The binder covers a surface of a BLUF domain-containing protein from Rhodobacterales made up of the N-terminal loop, a strand with its adjoining loop, and the end of a C-terminal helix.

Target: MNGEVKYLLKHLIYSSRPFGFDQNILNGIMITSVNNNKRDQITGALICRSDLYLQYLEGPTESIDETFNKIKHDDRHVEIKVLKEGVHAQRLFPKWAMRDDPVRSWMWSREEVDSGALNSISSSDALNIFKRHSKILLST

Starting binder, a 79-residue minibinder: SNMTKEEQIKNLKKALKAHNEFEKEVIEDIKDIKKKIEEAENNPGDKEFLEEILEDYKDRLKTNKKDKKKIIKDLKELQ

Structure prediction before any mutation:
Amino acid sequence: MNGEVKYLLKHLIYSSRPFGFDQNILNGIMITSVNNNKRDQITGALICRSDLYLQYLEGPTESIDETFNKIKHDDRHVEIKVLKEGVHAQRLFPKWAMRDDPVRSWMWSREEVDSGALNSISSSDALNIFKRHSKILLST
Amino acid sequence: SNMTKEEQIKNLKKALKAHNEFEKEVIEDIKDIKKKIEEAENNPGDKEFLEEILEDYKDRLKTNKKDKKKIIKDLKELQ
Repeated sequence: MNGEVKYLLKHLIYSSRPFGFDQNILNGIMITSVNNNKRDQITGALICRSDLYLQYLEGPTESIDETFNKIKHDDRHVEIKVLKEGVHAQRLFPKWAMRDDPVRSWMWSREEVDSGALNSISSSDALNIFKRHSKILLST
Repeated sequence: SNMTKEEQIKNLKKALKAHNEFEKEVIEDIKDIKKKIEEAENNPGDKEFLEEILEDYKDRLKTNKKDKKKIIKDLKELQ
């Protein structure tokens, strides 16, 4: 049975903790993500800090599921947690195979993440982070 | 890829719900963008940029409306 749902895109938001963060590792992640996502019709955004990866992925259900399975086995991060999984009518990041976003002051502090802020985040709060993000970066 | 009729109906109802939710969100976003355009009246560059975003969101709403009509038609044909 084909798992595709007509008129729907799957979205997935997850957080994880970097294992051995530096700028060269981030650059490699971004290059690989852009190439693979273009091939697989995935769009999204990645928010990177030395203590936190936060990623939004959207696309065909099979592509998202296969890509997330690879992400779960990637040794460049640990403590992977799905924050939201669902369906959308349209893409939030239609022009971006993977949009890189710098750290923003309106996000959690390092102390808040260390204290477990991600353990209490709701699915709608996680989605709202990327909705706000998509509107700000459309200007650039 | 042979889904049952019941599965097709369930998926179409899920799609309609998602499109209804998107419609509400885009309508609110359009209102917010229009307000920002008014606030940028003395900043021609900012205003022109916001007007481009507004047109994109209007196009998104139009596409969503067309898809909703197709979803409703498909549901009627199965029920």

Every structure and binding outcome here is computed; nothing has been measured. Mutations are always in the binder, and each mutant is compared with the parent sequence, the best design up to that point.

## Mutant 1

Is my colleague right that Glu25Lys with Lys70Arg binds more poorly than the parent sequence?

Result: Yes, weaker binding is predicted. In the parent, Glu25 (helix 1) forms a salt bridge with target Lys131, and Lys70 (helix 2) lies against target Tyr7. The mutant cannot be placed reliably. Lysine facing lysine may repel, though neither mutation is tested alone.

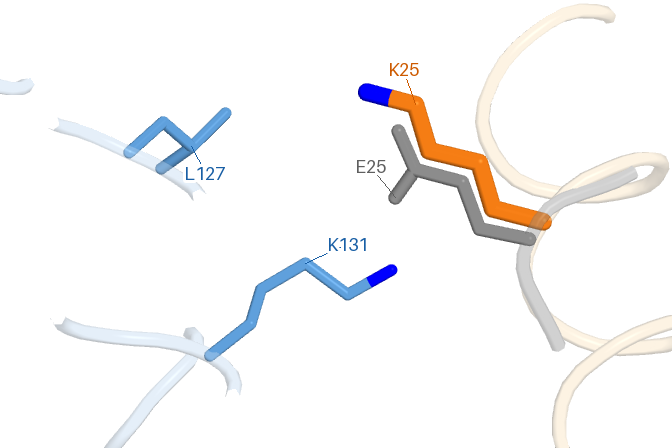
Glu25Lys beside target Leu127 and Lys131, with the old side chain gray, the new one orange and target residues blue. These views use one predicted model apiece and draw its polar contacts as dashes; the text goes by what most predictions agree on, which may be fewer bonds.

## Mutant 2

What do Lys14Leu, Phe49Leu and Lys70Met do to the complex?

Result: They are predicted to strengthen it, and all three are kept. Leu14 retains lysine's contacts with target Leu8 and Val87, and Met70 those with target Tyr7, so shedding charge probably suits these greasy patches. Leu49 (helix 2) trades target Ser139 for a graze of Leu137, while binder Ile33 and Lys36 reach target Leu138. The credit cannot be divided.

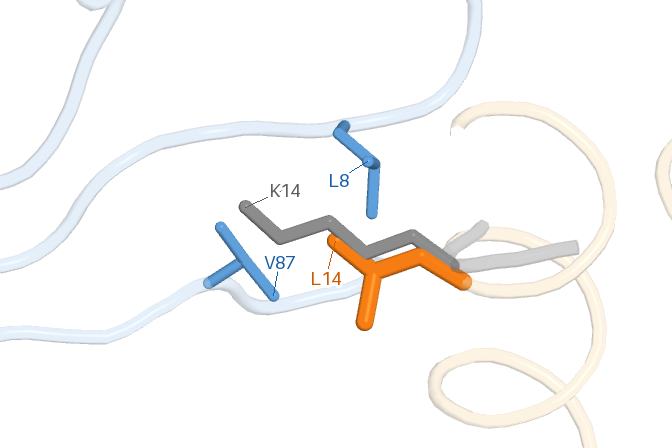
Lys14Leu with target Leu8 and Val87.

## Mutant 3

Does Glu25Gln impair binding?

Result: Yes, according to the prediction. Neutral glutamine only brushes target Lys131, and binder Arg60 loses a hydrogen bond to target Gln90. Since glutamine closely matches glutamate in shape, the negative charge appears to matter.

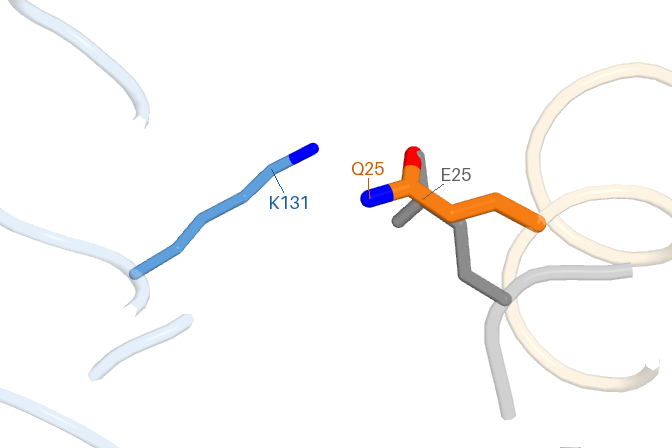
Glu25Gln with target Lys131.

## Mutant 4

Would Leu12Trp, Ile33Trp and Arg60Ala make a stronger or weaker candidate?

Result: Much weaker, the modelling suggests. In the parent, Leu12 touches target Tyr7, Ile33 touches target Leu138, and Arg60 (helix 2) hydrogen-bonds to target Gln90 and the Arg91 backbone. No dependable complex emerges. Alanine cannot replace arginine's side-chain bonds, and the tryptophans may crowd their sites.

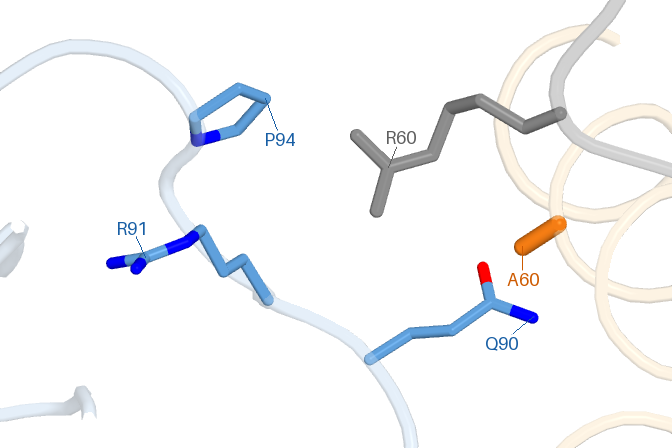
Arg60Ala with target Gln90, Arg91 and Pro94.

## Mutant 5

My colleague expects Leu12Met with His19Leu to bind more poorly. Do you agree?

Result: Yes, predicted binding falls sharply. Both original helix 1 residues rest on target Tyr7, and His19 also meets target Ala89. The mutant's placement is uncertain. The fit may depend on shape more than greasiness.

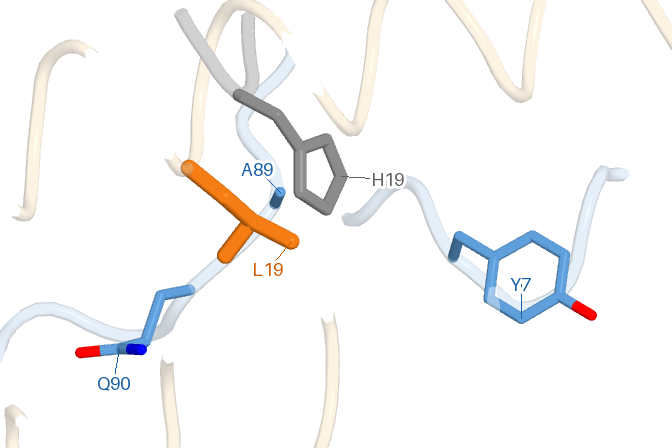
His19Leu with target Tyr7, Ala89 and Gln90.

## Mutant 6

How do Phe22Glu, Tyr57Asp and Asn64Ile affect the complex?

Result: They weaken it in the model. Glu22 replaces a ring against target Ala89 and Gln90 and hydrogen-bonds to their backbone. On helix 2, formerly light contacts firm up: Ile64 meets target Gln90, and Asp57 pairs with target Lys135. However, binder Asp29 loses its own Lys135 bridge, and Ile33 leaves target Leu138. The new bonds apparently fail to compensate.

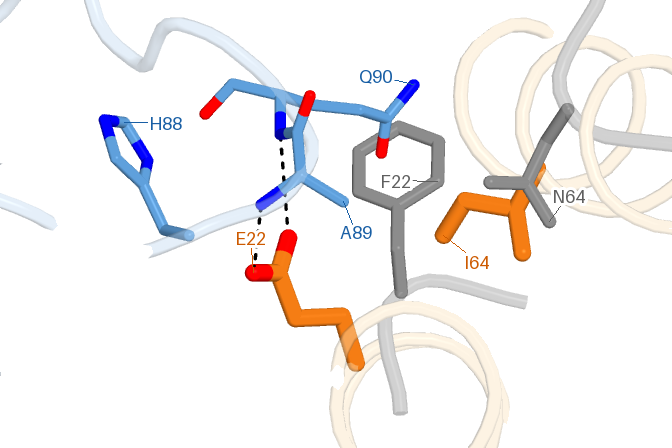
Phe22Glu and Asn64Ile with target His88, Ala89 and Gln90.

## Mutant 7

Does Asn11Tyr harm binding?

Result: No, predicted binding improves, and Tyr11 joins the parent sequence. Near the start of helix 1, asparagine touches target Val5. Tyrosine lies on target Leu8 and hydrogen-bonds to the target's Tyr7 backbone, plausibly gripping the loop with both ring and hydroxyl.

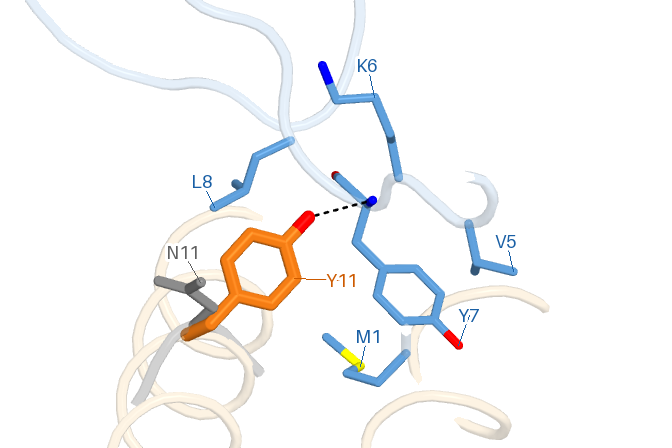
Asn11Tyr with target Met1 and Val5 through Leu8.

## Mutant 8

Is a mutant with Phe22Tyr, Leu50Thr and Thr63Ser a stronger or weaker prospect?

Result: Weaker, by prediction. Tyr22 keeps target Gln90 but loses Ala89, Thr50 gives up a faint contact with target Leu138, and Ser63 skims Gln90 as before. Binder Asp67 gains a hydrogen bond to Gln90, but Arg60 loses its bonds there and Ile53 leaves Leu138. These losses may add up.

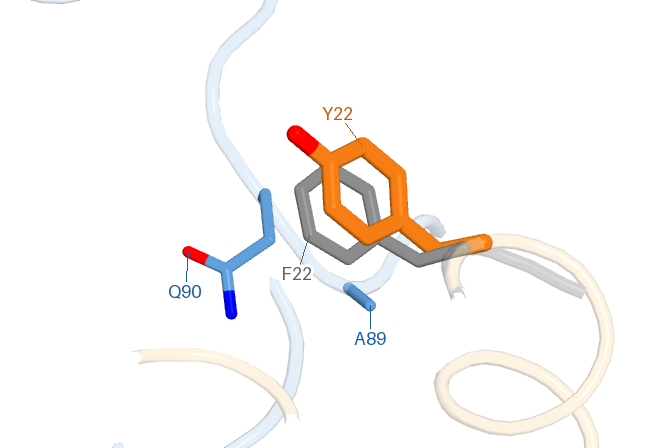
Phe22Tyr with target Ala89 and Gln90.

## Mutant 9

Is it true, as my colleague thinks, that Gln8Arg binds more poorly?

Result: No, computed binding is comparable, and the parent stays. Binder Gln8 rests on target Met1, whereas arginine merely grazes target Val5. That peripheral contact seems dispensable.

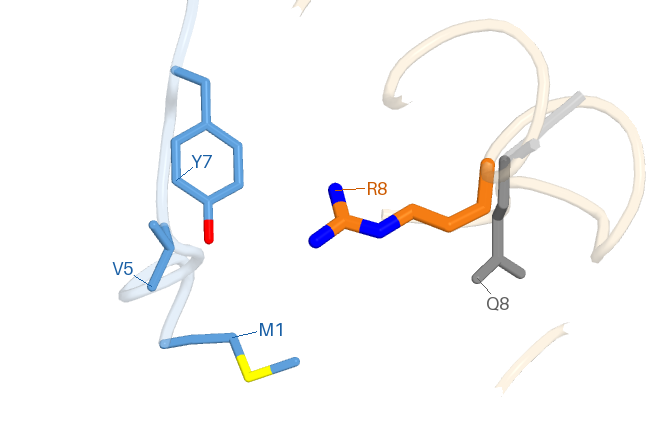
Gln8Arg with target Met1, Val5 and Tyr7.

## Mutant 10

What do Phe22Tyr, Ile53Thr and Ile71Thr do to binding strength?

Result: They are predicted to reduce it greatly. On helix 2, Thr53 loses isoleucine's hold on target Leu138, and Thr71 retains little contact with target Tyr7. Tyr22 again loses target Ala89. Despite a few new contacts elsewhere, the smaller, polar threonines probably leave both ends of the interface underpacked.

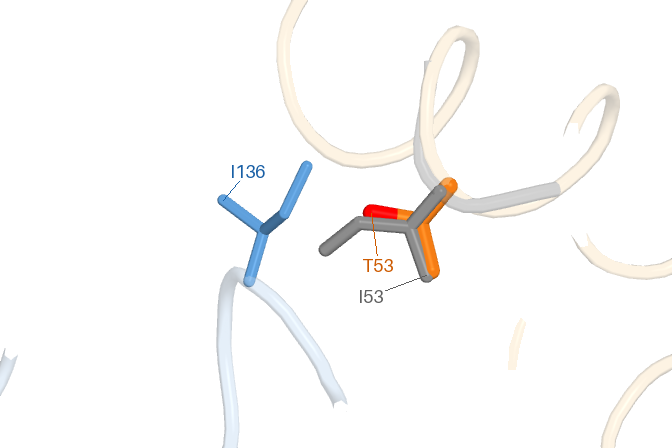
Ile53Thr near target Ile136, with the old binder laid onto the new pose.

## Mutant 11

Do Gln8Asn and Tyr11Phe impair binding?

Result: Yes, in the model. Asn8 loses target Met1, while Phe11 cannot hydrogen-bond to the target's Tyr7 backbone and scarcely reaches target Leu8. Because Gln8Arg gives up Met1 harmlessly, the missing hydroxyl is the likelier cause.

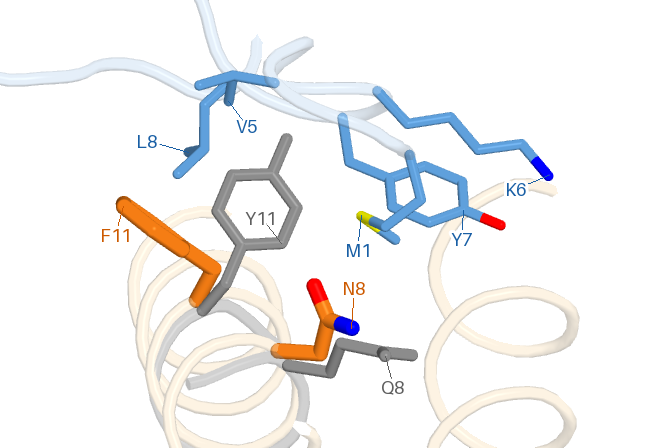
Tyr11Phe and Gln8Asn with target Met1 and Val5 through Leu8.

## Mutant 12

Would Phe22Asp, Ile33Glu and Ile53Lys give a stronger or weaker binder?

Result: A weaker one is expected. Asp22 still meets target Ala89 and Gln90, but positions 33 and 53 both release target Leu138, with Lys53 bonding to the target's Ser134 backbone instead. Binder Arg60 also loses its hydrogen bonds. Charged side chains probably suit that leucine poorly.

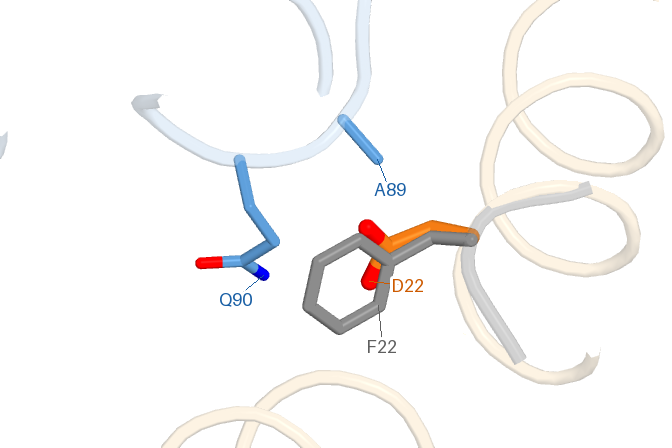
Phe22Asp with target Ala89 and Gln90.

## Mutant 13

My colleague suspects that Ile33Met, Arg60Ser and Asp74Leu together weaken binding. Do they?

Result: Yes, the predicted loss is large. The mutations alter a contact with target Leu138, shorten the side chain reaching target Gln90 and Arg91, and remove Asp74's hydrogen bond to target Tyr7. No trustworthy arrangement emerges. Both mutants lacking Arg60 fare very poorly, but both also change Ile33.

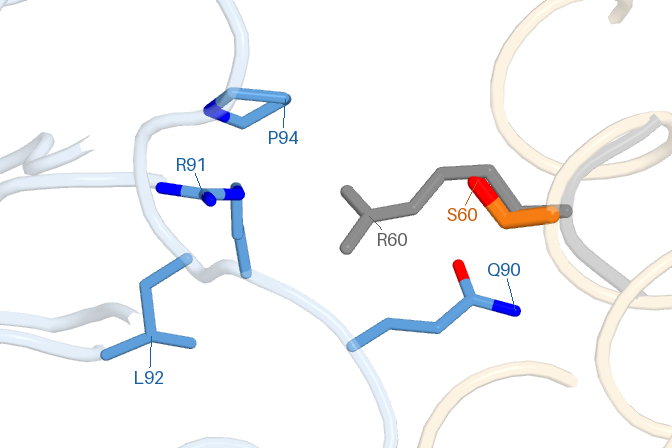
Arg60Ser with target Gln90, Arg91, Leu92 and Pro94, the mutant laid onto the earlier design's pose.

## Mutant 14

What does Phe22Tyr alone do to the complex?

Result: It weakens the modelled complex. Tyrosine, midway along helix 1, keeps phenylalanine's contacts with target Ala89 and Gln90, but binder Arg60 loses a hydrogen bond to Gln90. The added hydroxyl may disturb that neighbourhood.

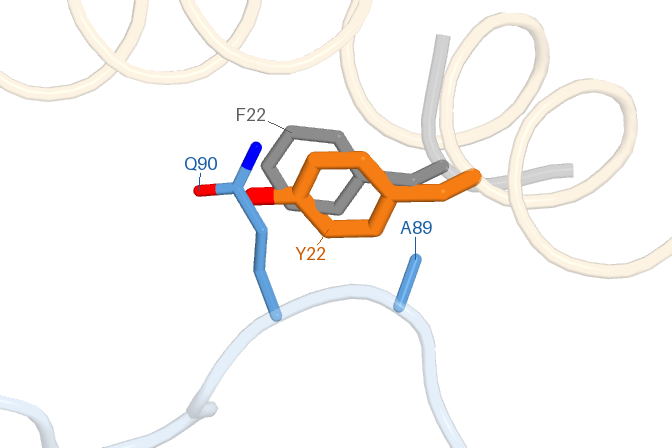
Phe22Tyr with target Ala89 and Gln90.

## Mutant 15

Does Asp74Glu compromise binding?

Result: No, predicted binding is left intact, and the parent keeps Asp74. Glutamate, late in helix 2, preserves the hydrogen bond to target Tyr7 and adds some packing. Either acid seems to serve.

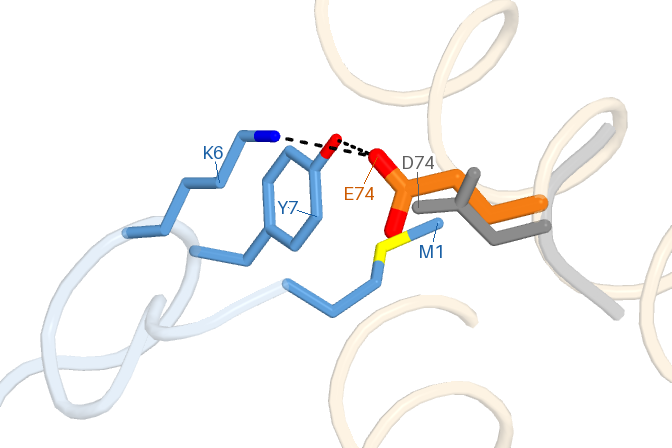
Asp74Glu with target Met1, Lys6 and Tyr7.

## Mutant 16

Would Ala18Val with Phe22Tyr be a stronger or weaker candidate?

Result: Stronger, the prediction says, and both are carried forward. Ala18 touches only target His88, whereas valine also reaches target Leu8 and Ala89. Tyr22 stays on Ala89 and Gln90, and binder Arg60 again loses a hydrogen bond to Gln90. Since Phe22Tyr alone is unfavorable, the gain points to valine, probably filling space between the two target loops.

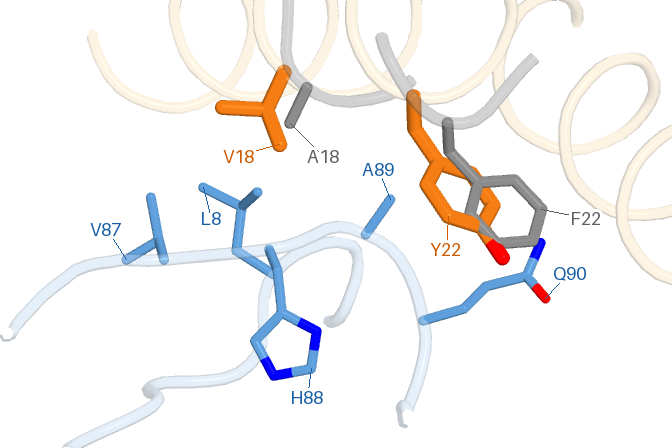
Ala18Val and Phe22Tyr with target Leu8 and Val87 through Gln90.

## Mutant 17

Is my colleague correct that Leu14Tyr, Ala15Pro and Glu77Arg bind more poorly than the parent?

Result: Yes, computed binding is weaker. Beyond target Leu8, Tyr14 now reaches target Glu4 and Val87, and Pro15 reaches target Gly3, Glu4 and Tyr7. Position 77 has no lasting contact either way. Although salt bridges form elsewhere, binder Tyr11 loses Leu8 and Val18 loses target Ala89. Proline may distort helix 1.

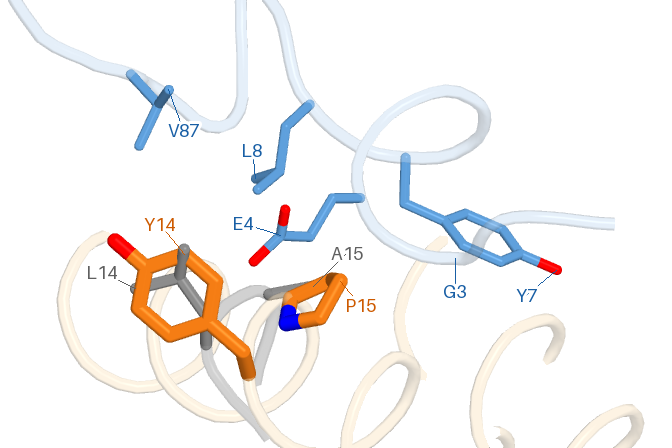
Ala15Pro and Leu14Tyr with target Gly3, Glu4, Tyr7, Leu8 and Val87.

## What the target wants

The best design is mutant 16, predicted to bind far better than the start. It carries Asn11Tyr, Lys14Leu, Ala18Val, Phe22Tyr, Phe49Leu and Lys70Met.

Final binder: SNMTKEEQIKYLKLALKVHNEYEKEVIEDIKDIKKKIEEAENNPGDKELLEEILEDYKDRLKTNKKDKKMIIKDLKELQ

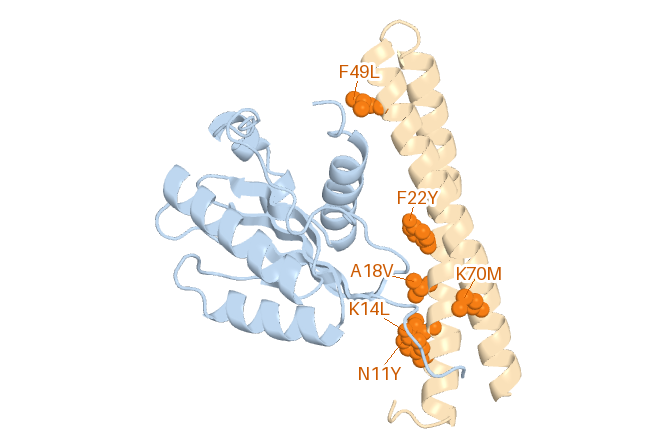
The final complex, with the target pale blue, the binder pale orange and side chains differing from the start as orange spheres.

The predictions favor largely nonpolar cover for target Tyr7 and Leu8, supplied by binder Leu12, Leu14, Val18, Met70 and Ile71 alongside His19. Binder Tyr11 and an acid at 74 add hydrogen bonds. Against target Ala89 and Gln90, they favor a ring at binder position 22, with tyrosine succeeding only alongside Val18, and Arg60 bonding to the loop. At the target's C-terminal end, they favor binder Glu25 and Asp29 opposite Lys131 and Lys135, and hydrophobic residues at 49 and 53 against Leu138.

The clearest change to avoid is removing the negative charge at binder position 25. On evidence from combined mutations, the predictions also disfavor polar replacements for Ile33, Ile53 or Ile71, shortening Arg60, removing Tyr11's hydroxyl and placing proline at 15.